# A minibinder for the PilT protein domain protein of Granulicella mallensis

Target sequence: MTATSRFTVDTNILIYAVDRSDQAKHMIAEKIVRILIARRAKLPLQCLNEFYRATTRKRLLQPVEAEMIVRKYMLFTDIEAATPEDLLQAMSLHQQDNLQFFDSLLICSAIRTGCTILFSEDFQNGRTFGSLTVHNPFTMEDAELHLLLS

Starting binder: MARERFRGMSDEELLERAKRAVRANGEGEDFEWLLALIDSLDPEEAEEFARPLREYQRRVFGR

Computed backbone of the complex, before any changes:
């Protein structure tokens, strides 16, 4: 337990898990979300909000299909809603860096809830924010990903 | 529909297999079975099933 990393994901990981148009990324994302469920990992509520909006706007999923998937994550992962403190920290981070605001909020919420790893395509692999390291799972070797998910 | 795959299993048997599935960290036949079970449940059944599984996962993996 003390050697095991506590991970979460950004919204794009959830989207790749249902979007087969990039099969390599789909397979990697599906592996990650399986372990998310098996461990009942932390999942920011904002990722589910964005998942529903993005998949229905892109017509990747019908609204009822997206809802069914959101309900599955709500039941089988450990959902964490952002707090007012997360908002304050995120506004500060947004003003300091060239990050989108919701990325900043995700990072701050992940740190507060004790995650040490965030899987995301949108940052340089290995970038750190305090105690949180962001990894791009789509650019790493299978053995490295397996170790991080252990 | 997918309930037919689970016919003949008590709630206790379903939960015990689900516990094996989550211990396997997303791999193996038991986890494939778990995903199929989850996808087959209506919302009320899913909530009832999720509760004891969540308690188990919190003891094994939680902080």
């Amino acid at each position: 337990m003390t050697a095991t990393s506590r991970f979460t994901v950004d919204t794009n990981i959830l989207i790749y898990a249902v979007d087969r148009s990039d099969q390599a990324k789909h397979m990697i994302a599906e592996k990650i979300v399986r372990i998310l469920i098996a461990r009942r990992a932390k999942l920011p509520l904002q990722c589910l909000n964005e998942f529903y909006r993005a998949t229905t706007r892109k017509r990747l999923l019908q609204p009822v299909e997206a809802e069914m998937i959101v309900r599955k994550y709500m039941l089988f992962t450990d959902i964490e809603a952002a707090t007012p403190e997360d908002l304050l920290q995120a506004m500060s981070l947004h003003q300091q860096d060239n990050l989108q605001f919701f990325d900043s909020l995700l990072i701050c919420s992940a740190i507060r809830t004790g995650c040490t790893i965030l899987f995301s395509e949108d940052f340089q692999n290995g970038r750190t924010f305090g105690s949180l390291t962001v990894h791009n799972p789509f650019t790493m070797e299978d053995a490295e990903l397996h170790l991080l998910l252990s | 529909m997918a309930r037919e795959r689970f016919r003949g299993m008590s709630d206790e048997e379903l939960l015990e297999r689900a516990k094996r599935a989550v211990r396997a960290n997303g791999e193996g036949e038991d986890f494939e079975w778990l995903l199929a079970l989850i996808d087959s449940l209506d919302p009320e059944e899913a909530e009832e099933f999720a509760r004891p599984l969540r308690e188990y996962q919190r003891r094994v993996f939680g902080r």

Every structure and every effect on binding described here was a computer prediction, not a measurement.

## Helix 4 against target Arg40, Leu75 and Phe76

The first variant, R54I, was predicted to bind more weakly than the reference, meaning the best design so far (here, the starting binder). Binder Arg54, in helix 4, lay against target Arg40 despite their shared positive charge. Isoleucine kept the contact without the repulsion, but binder Leu53 lost its packing with target Phe76, which may have outweighed any benefit.

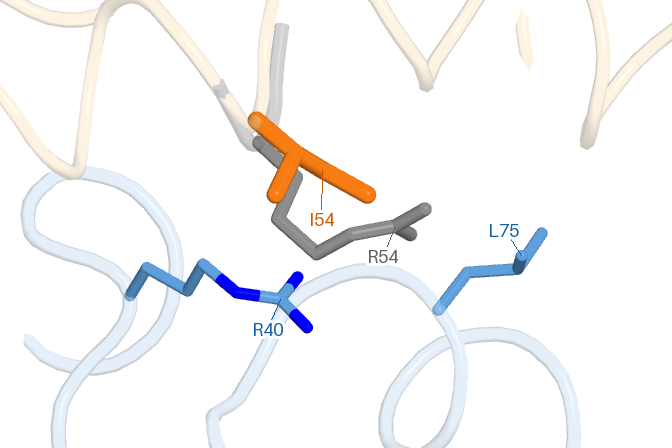
R54I beside target Arg40 and Leu75, with the old side chain in gray, the new one in orange and target residues in blue. The close-ups each come from a single predicted structure, whose polar contacts are dashed; the text goes by what most predictions agree on, which may be fewer bonds.

For A50G, the computed result was weaker binding. Binder Ala50, also in helix 4, nestled against target Leu75 and Phe76, whereas glycine only grazed Phe76. The missing methyl group probably cost both hydrophobic packing and helix stability.

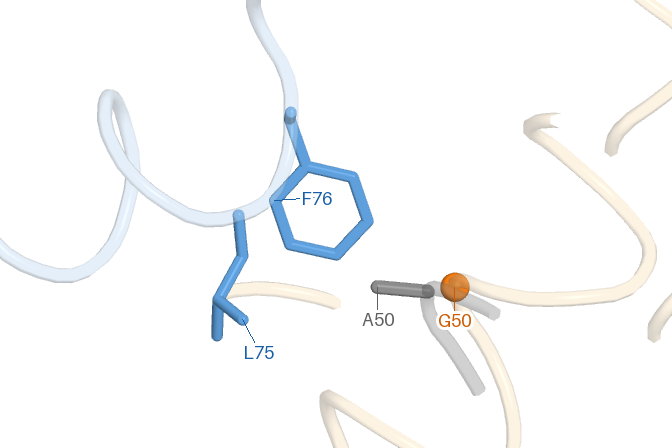
A50G with target Leu75 and Phe76.

## Helices 2 and 3 and the loop between them

With F31L, the binder's predicted hold became tighter, and this variant became the reference. In helix 3, binder Phe31 had spanned target Arg34, Ile37 and Ala38, while leucine kept only Arg34. Binder Val22 and Asn25 lost contacts too. In exchange, binder Glu32 packed against target Arg34, binder Pro43 reached target Met68, and the backbone of binder Asp39 hydrogen-bonded to target Lys72. The smaller side chain may have let the helix settle better.

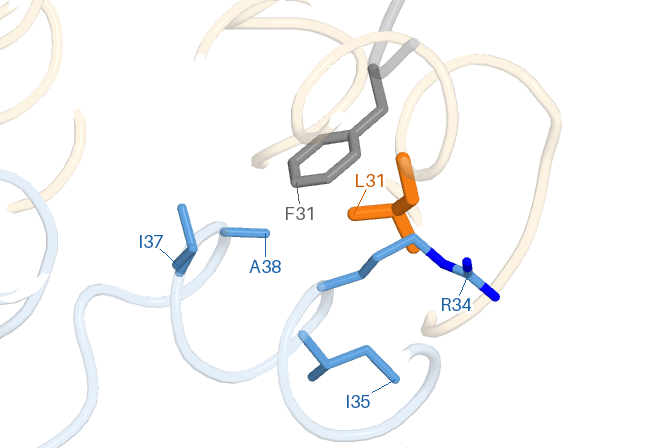
F31L with target Arg34, Ile35, Ile37 and Ala38.

A21M+I38Y+R54Q, compared with the reference, produced much looser predicted binding. Binder Ala21 in helix 2 had only brushed target Ala38, and methionine packed against both it and target Phe76. Tyr38 in helix 3 added target Leu75 to the Lys72 and Phe76 contacts of binder Ile38, while binder Gln54 let go of target Arg40. The binder shifted, and its backbone hydrogen bonds from positions 38, 39 and 41 to target Lys72 disappeared, although binder Asp39 gained a salt bridge to that lysine. Added bulk may have displaced the helix, but no single change could be blamed.

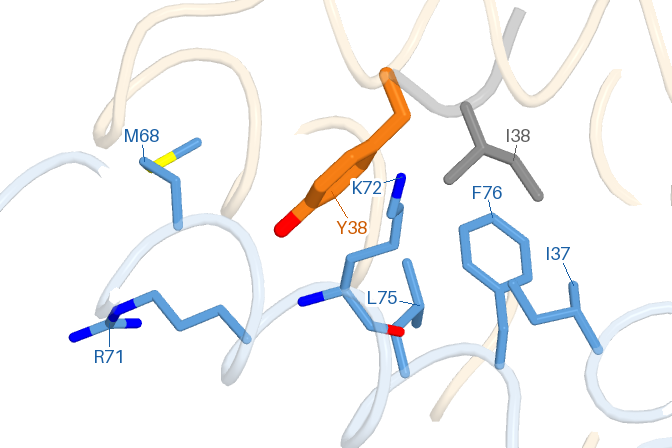
I38Y with target Met68, Lys72, Leu75 and Phe76 among its neighbors.

The I38R variant was predicted to bind far more weakly than the reference. Binder Ile38 had rested on target Lys72 and Phe76, and with arginine the binder could not be placed reliably. A positive charge would plausibly fit poorly between a lysine and a hydrophobic patch.

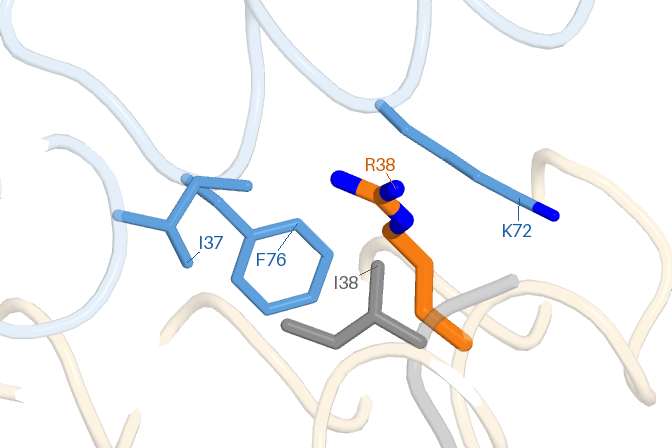
I38R laid onto the earlier design's pose, with target Ile37, Lys72 and Phe76.

Much weaker binding was computed for A21S+E47M+R54K. In the reference, these binder positions lay by target Ala38, Leu75 and Arg40, respectively. The variant added a hydroxyl to helix 2 and removed a negative charge from helix 4, but gave no dependable complex from which to explain the loss.

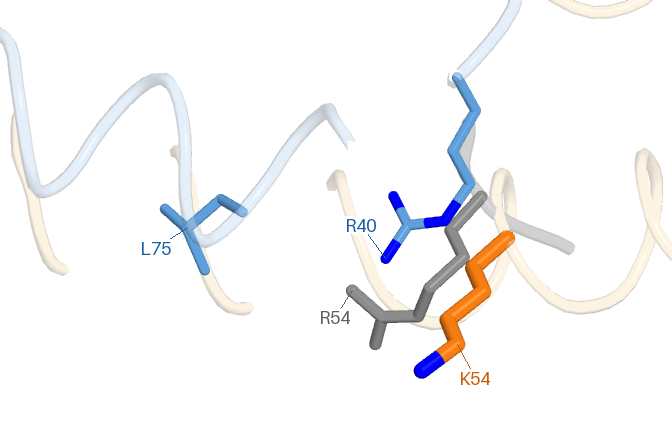
R54K with target Arg40 and Leu75.

G26A left the predicted hold far looser. Binder Gly26, in the loop between helices 2 and 3, had skimmed target Ile35. Alanine instead grazed target Phe76, with the binder docked differently. Glycine allows backbone angles that alanine disfavors, so the loop's shape may have depended on it.

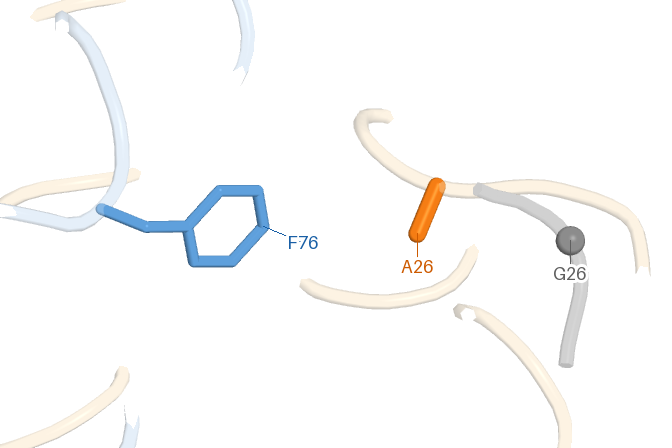
G26A near target Phe76, with the old binder laid onto the new pose.

## Either side of the turn between helices 3 and 4

Relative to the reference, A46G gave looser modelled binding. Binder Ala46, early in helix 4, made only glancing contact with target Leu75 and Phe76, as did glycine. However, the backbone of binder Ile38 lost its hydrogen bond to target Lys72, perhaps because a more flexible helix 4 supported its neighbor less well.

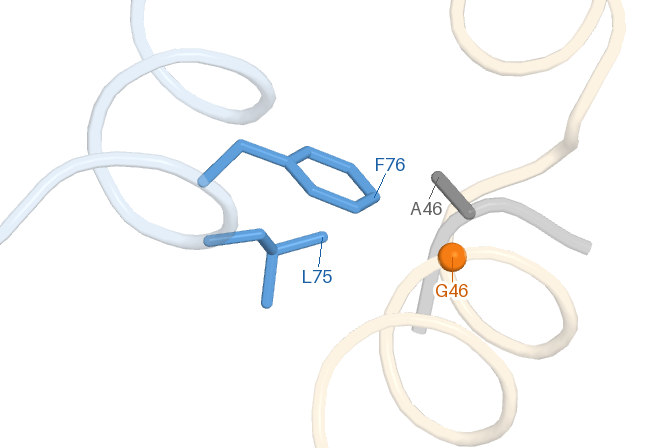
A46G with target Leu75 and Phe76.

The D39S variant was predicted to bind more strongly and became the reference, carrying F31L with it. At this helix 3 position, both residues bonded to target Lys72 through the backbone, which required no negative charge. The gains came farther along the helix, where binder Leu31, Leu34 and Leu35 picked up target Ile35, Ala38 and Val33, respectively. Serine may have allowed a closer fit.

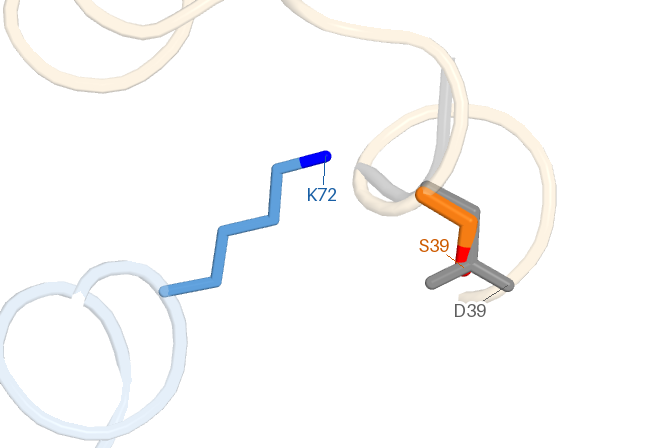
D39S with target Lys72.

## Around target Ala38, Arg39 and Arg40

For A21T+A24Q+R63Y, the computed binding was much weaker. In helix 2, binder Thr21 still only brushed target Ala38, and Gln24 lost alanine's faint contact with target Arg39. At the binder's C-terminus, Tyr63 traded arginine's salt bridge to target Asp78 for packing against target Arg6 and a hydrogen bond to the backbone of target Arg39. The binder shifted, and its Glu27, Leu31 and Glu32 lost packing. Any of the changes could have contributed.

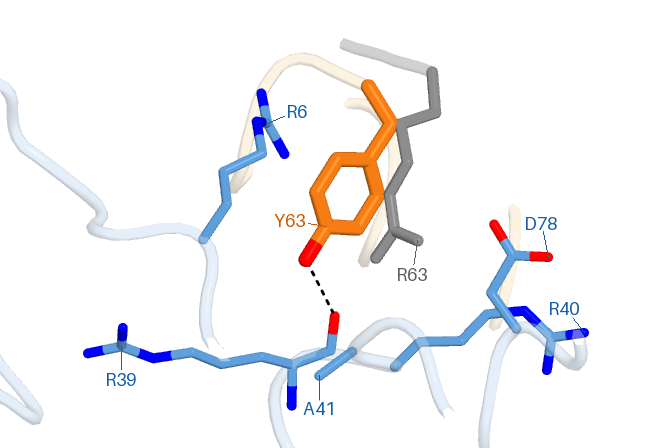
R63Y with target Arg6, Arg39, Arg40, Ala41 and Asp78.

R54N made the predicted hold neither appreciably tighter nor looser, so it was not kept. Asparagine stayed against target Arg40, replaced the like-charge pairing with a hydrogen bond, and also bonded to the backbone of target Leu75. A neutral polar residue thus seemed acceptable here, though the contacts did not explain why it brought no gain.

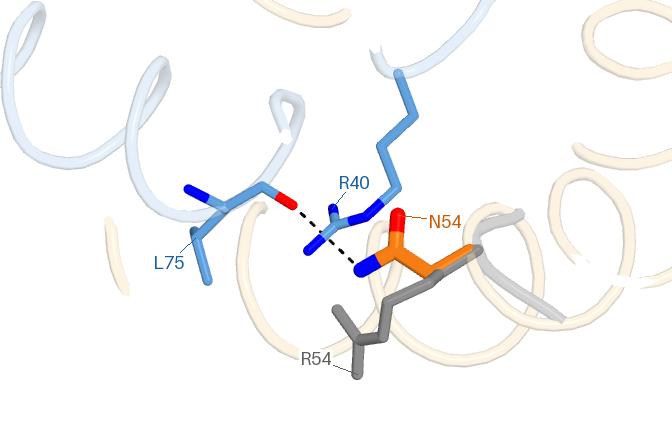
R54N with target Arg40 and Leu75.

Against the reference, Q57D produced far looser predicted binding. Binder Gln57 in helix 4 had hydrogen-bonded to the backbone of target Ile37 and Ala38 and leaned on target Arg40. With aspartate, no trustworthy placement emerged. Being shorter and unable to donate hydrogen bonds, it probably could not replace glutamine's amide.

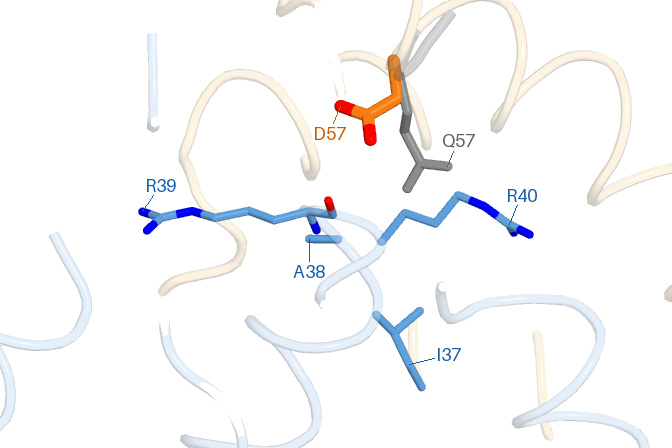
Q57D laid onto the earlier design's pose, with target Ile37, Ala38, Arg39 and Arg40.

## Across the faces of helices 3 and 4

L14K+L35D+P43L was predicted to bind more strongly than the reference, and all three changes were carried forward. In helix 3, binder Asp35 gave up leucine's contact with target Val33 but added a salt bridge to target Arg34, despite the nearby negative charge of target Glu30. At the start of helix 4, binder Leu43 kept proline's contact with target Met68 and extended to target Arg71. Binder position 14, in helix 2, had no consistent target contact before or after. The salt bridge and the broader packing were both plausible contributors, but neither was tested alone.

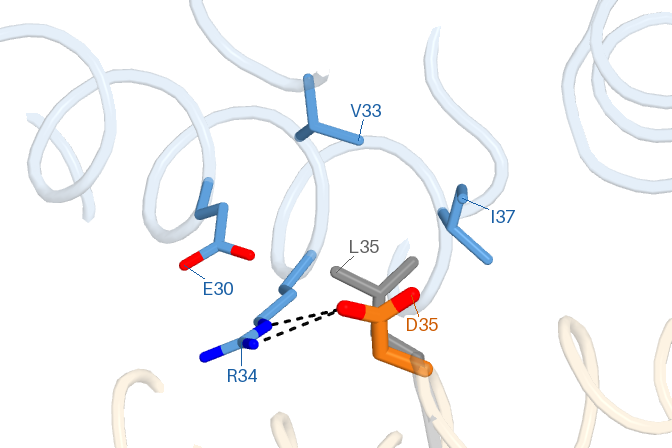
L35D with target Glu30, Val33, Arg34 and Ile37.

Computed binding for D35S+A46I+E47V was much weaker. Binder Ser35 still touched target Arg34 but lost the salt bridge, while binder Ile46 and Val47 kept the existing contacts with target Phe76 and Leu75, respectively. The lost charge pair may have mattered, as may placing two beta-branched residues side by side in a helix.

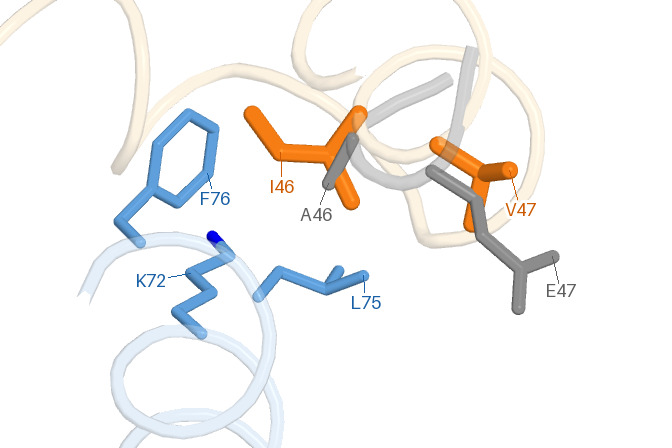
A46I+E47V with target Lys72, Leu75 and Phe76.

With E32D+A46Q+R54Y, the predicted hold was looser. Binder Asp32 swapped packing for a salt bridge with target Arg34, binder Gln46 stayed on target Phe76, and binder Tyr54 met target Arg40 without repulsion. Yet the backbones of binder Ile38 and Ser39 lost their hydrogen bonds to target Lys72, which possibly outweighed the better charge pairing.

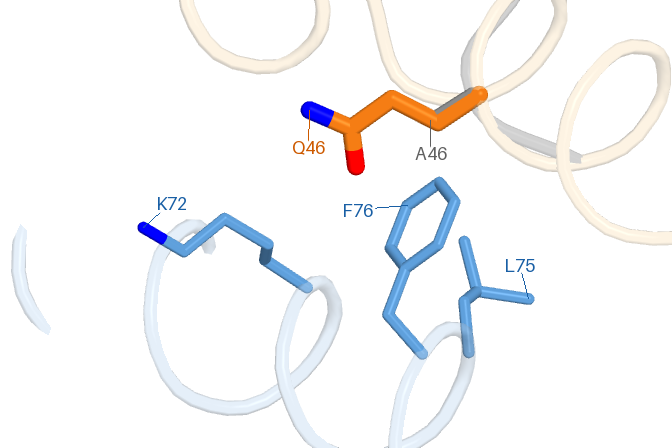
A46Q with target Lys72, Leu75 and Phe76.

A21E+L43F+E47A, set against the reference, gave far looser modelled binding. It put a charge at binder position 21, a rigid ring where leucine had met target Met68 and Arg71, and a short side chain where glutamate had covered target Leu75. The complex was too uncertain to show which mattered.

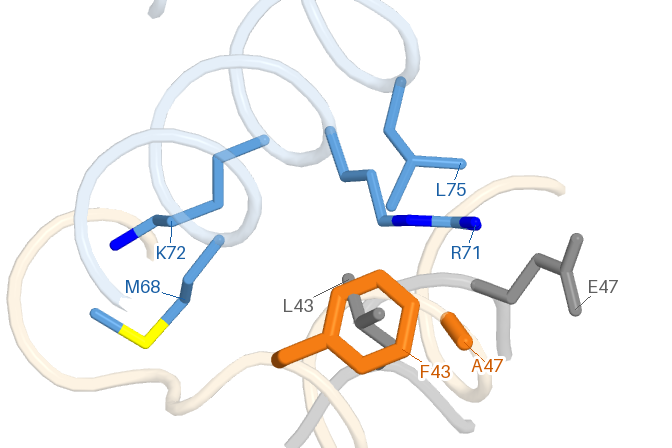
L43F+E47A with target Met68, Arg71, Lys72 and Leu75.

The A46S+F49Y+R54F variant was expected to bind far more weakly than the reference. Binder Ala46 and Phe49 had both packed against target Phe76, and each gained a hydroxyl, while an aromatic ring replaced the arginine facing target Arg40. Burying polar groups may have been costly, but there was no reliable structure to check this against.

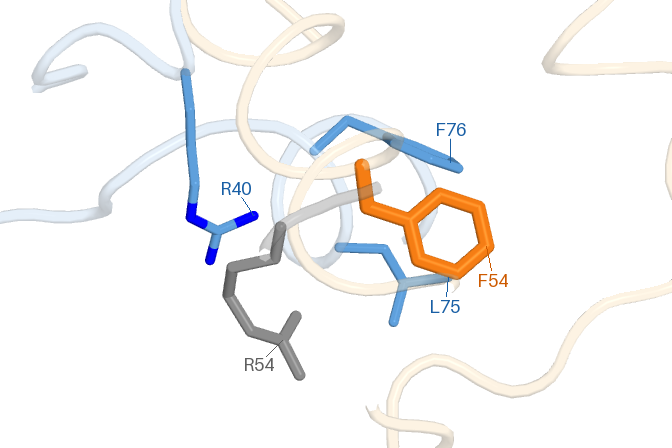
R54F laid onto the earlier design's pose, with target Arg40, Leu75 and Phe76.

For A50S, computed binding was essentially unaltered, and alanine stayed. Unlike glycine earlier, serine preserved the packing with target Leu75 and Phe76. This suggested that the position needed a side chain but could tolerate a small polar one.

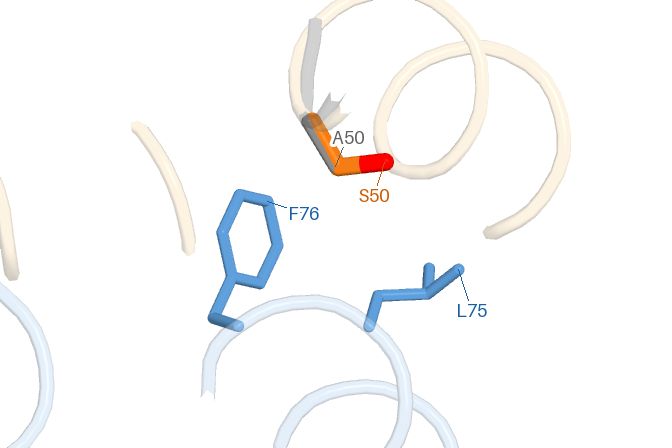
A50S with target Leu75 and Phe76.

L31F+S39A+Q57L made the predicted hold much looser. It restored the bulkier ring beside target Arg34 and Ile35, removed a hydroxyl near target Lys72, and eliminated the amide that had bonded to the backbone of target Ile37 and Ala38. The binder's placement was unresolved. Earlier single changes made positions 31 and 57 likely suspects, though this variant could not separate them.

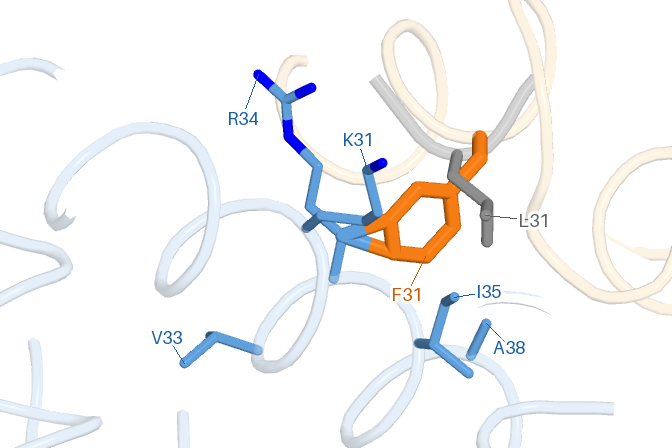
L31F with target Lys31, Val33, Arg34, Ile35 and Ala38.

## The interface as a whole

The best design carried L14K+F31L+L35D+D39S+P43L and was predicted to bind far more strongly than the starting binder, with a confidently modelled interface.

Final binder: MARERFRGMSDEEKLERAKRAVRANGEGEDLEWLDALISSLDLEEAEEFARPLREYQRRVFGR

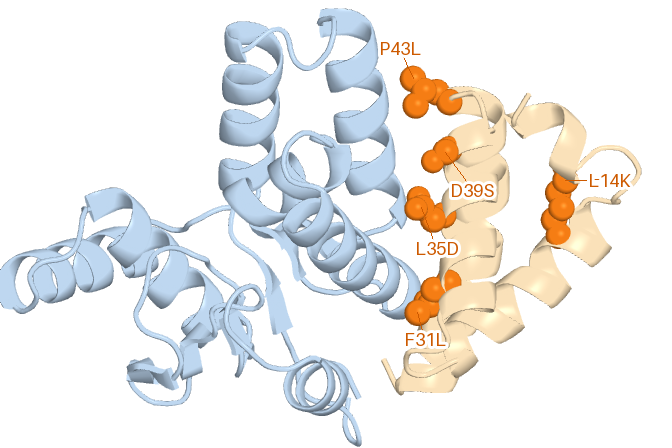
The final complex, with the target in pale blue, the binder in pale orange and side chains that differ from the start as orange spheres.

The predictions favored a largely hydrophobic cradle for target Leu75 and Phe76, formed by binder Ile38, Ala46, Phe49, Ala50 and Leu53, with Glu47 alongside. Alanine did best at binder position 46, and alanine or serine suited position 50. Along helix 3, they favored leucine over phenylalanine at 31 and serine over aspartate at 39, with the backbone of binder residues 38, 39 and 41 bonded to target Lys72. Binder Asp35 against target Arg34 and binder Leu43 against target Met68 and Arg71 were favored as part of a combined change. Near the C-terminus, the preferred binder kept Gln57 to reach the target backbone, and either arginine or asparagine served at 54.

The predictions argued against glycine at binder positions 46 and 50, alanine in place of Gly26, arginine at 38, isoleucine at 54 and aspartate at 57. Every variant that replaced binder Ala21 also fared much worse, though always alongside other changes. Overall, they favored side chains that kept helices 3 and 4 seated on the target over those that added a local contact at the cost of that fit.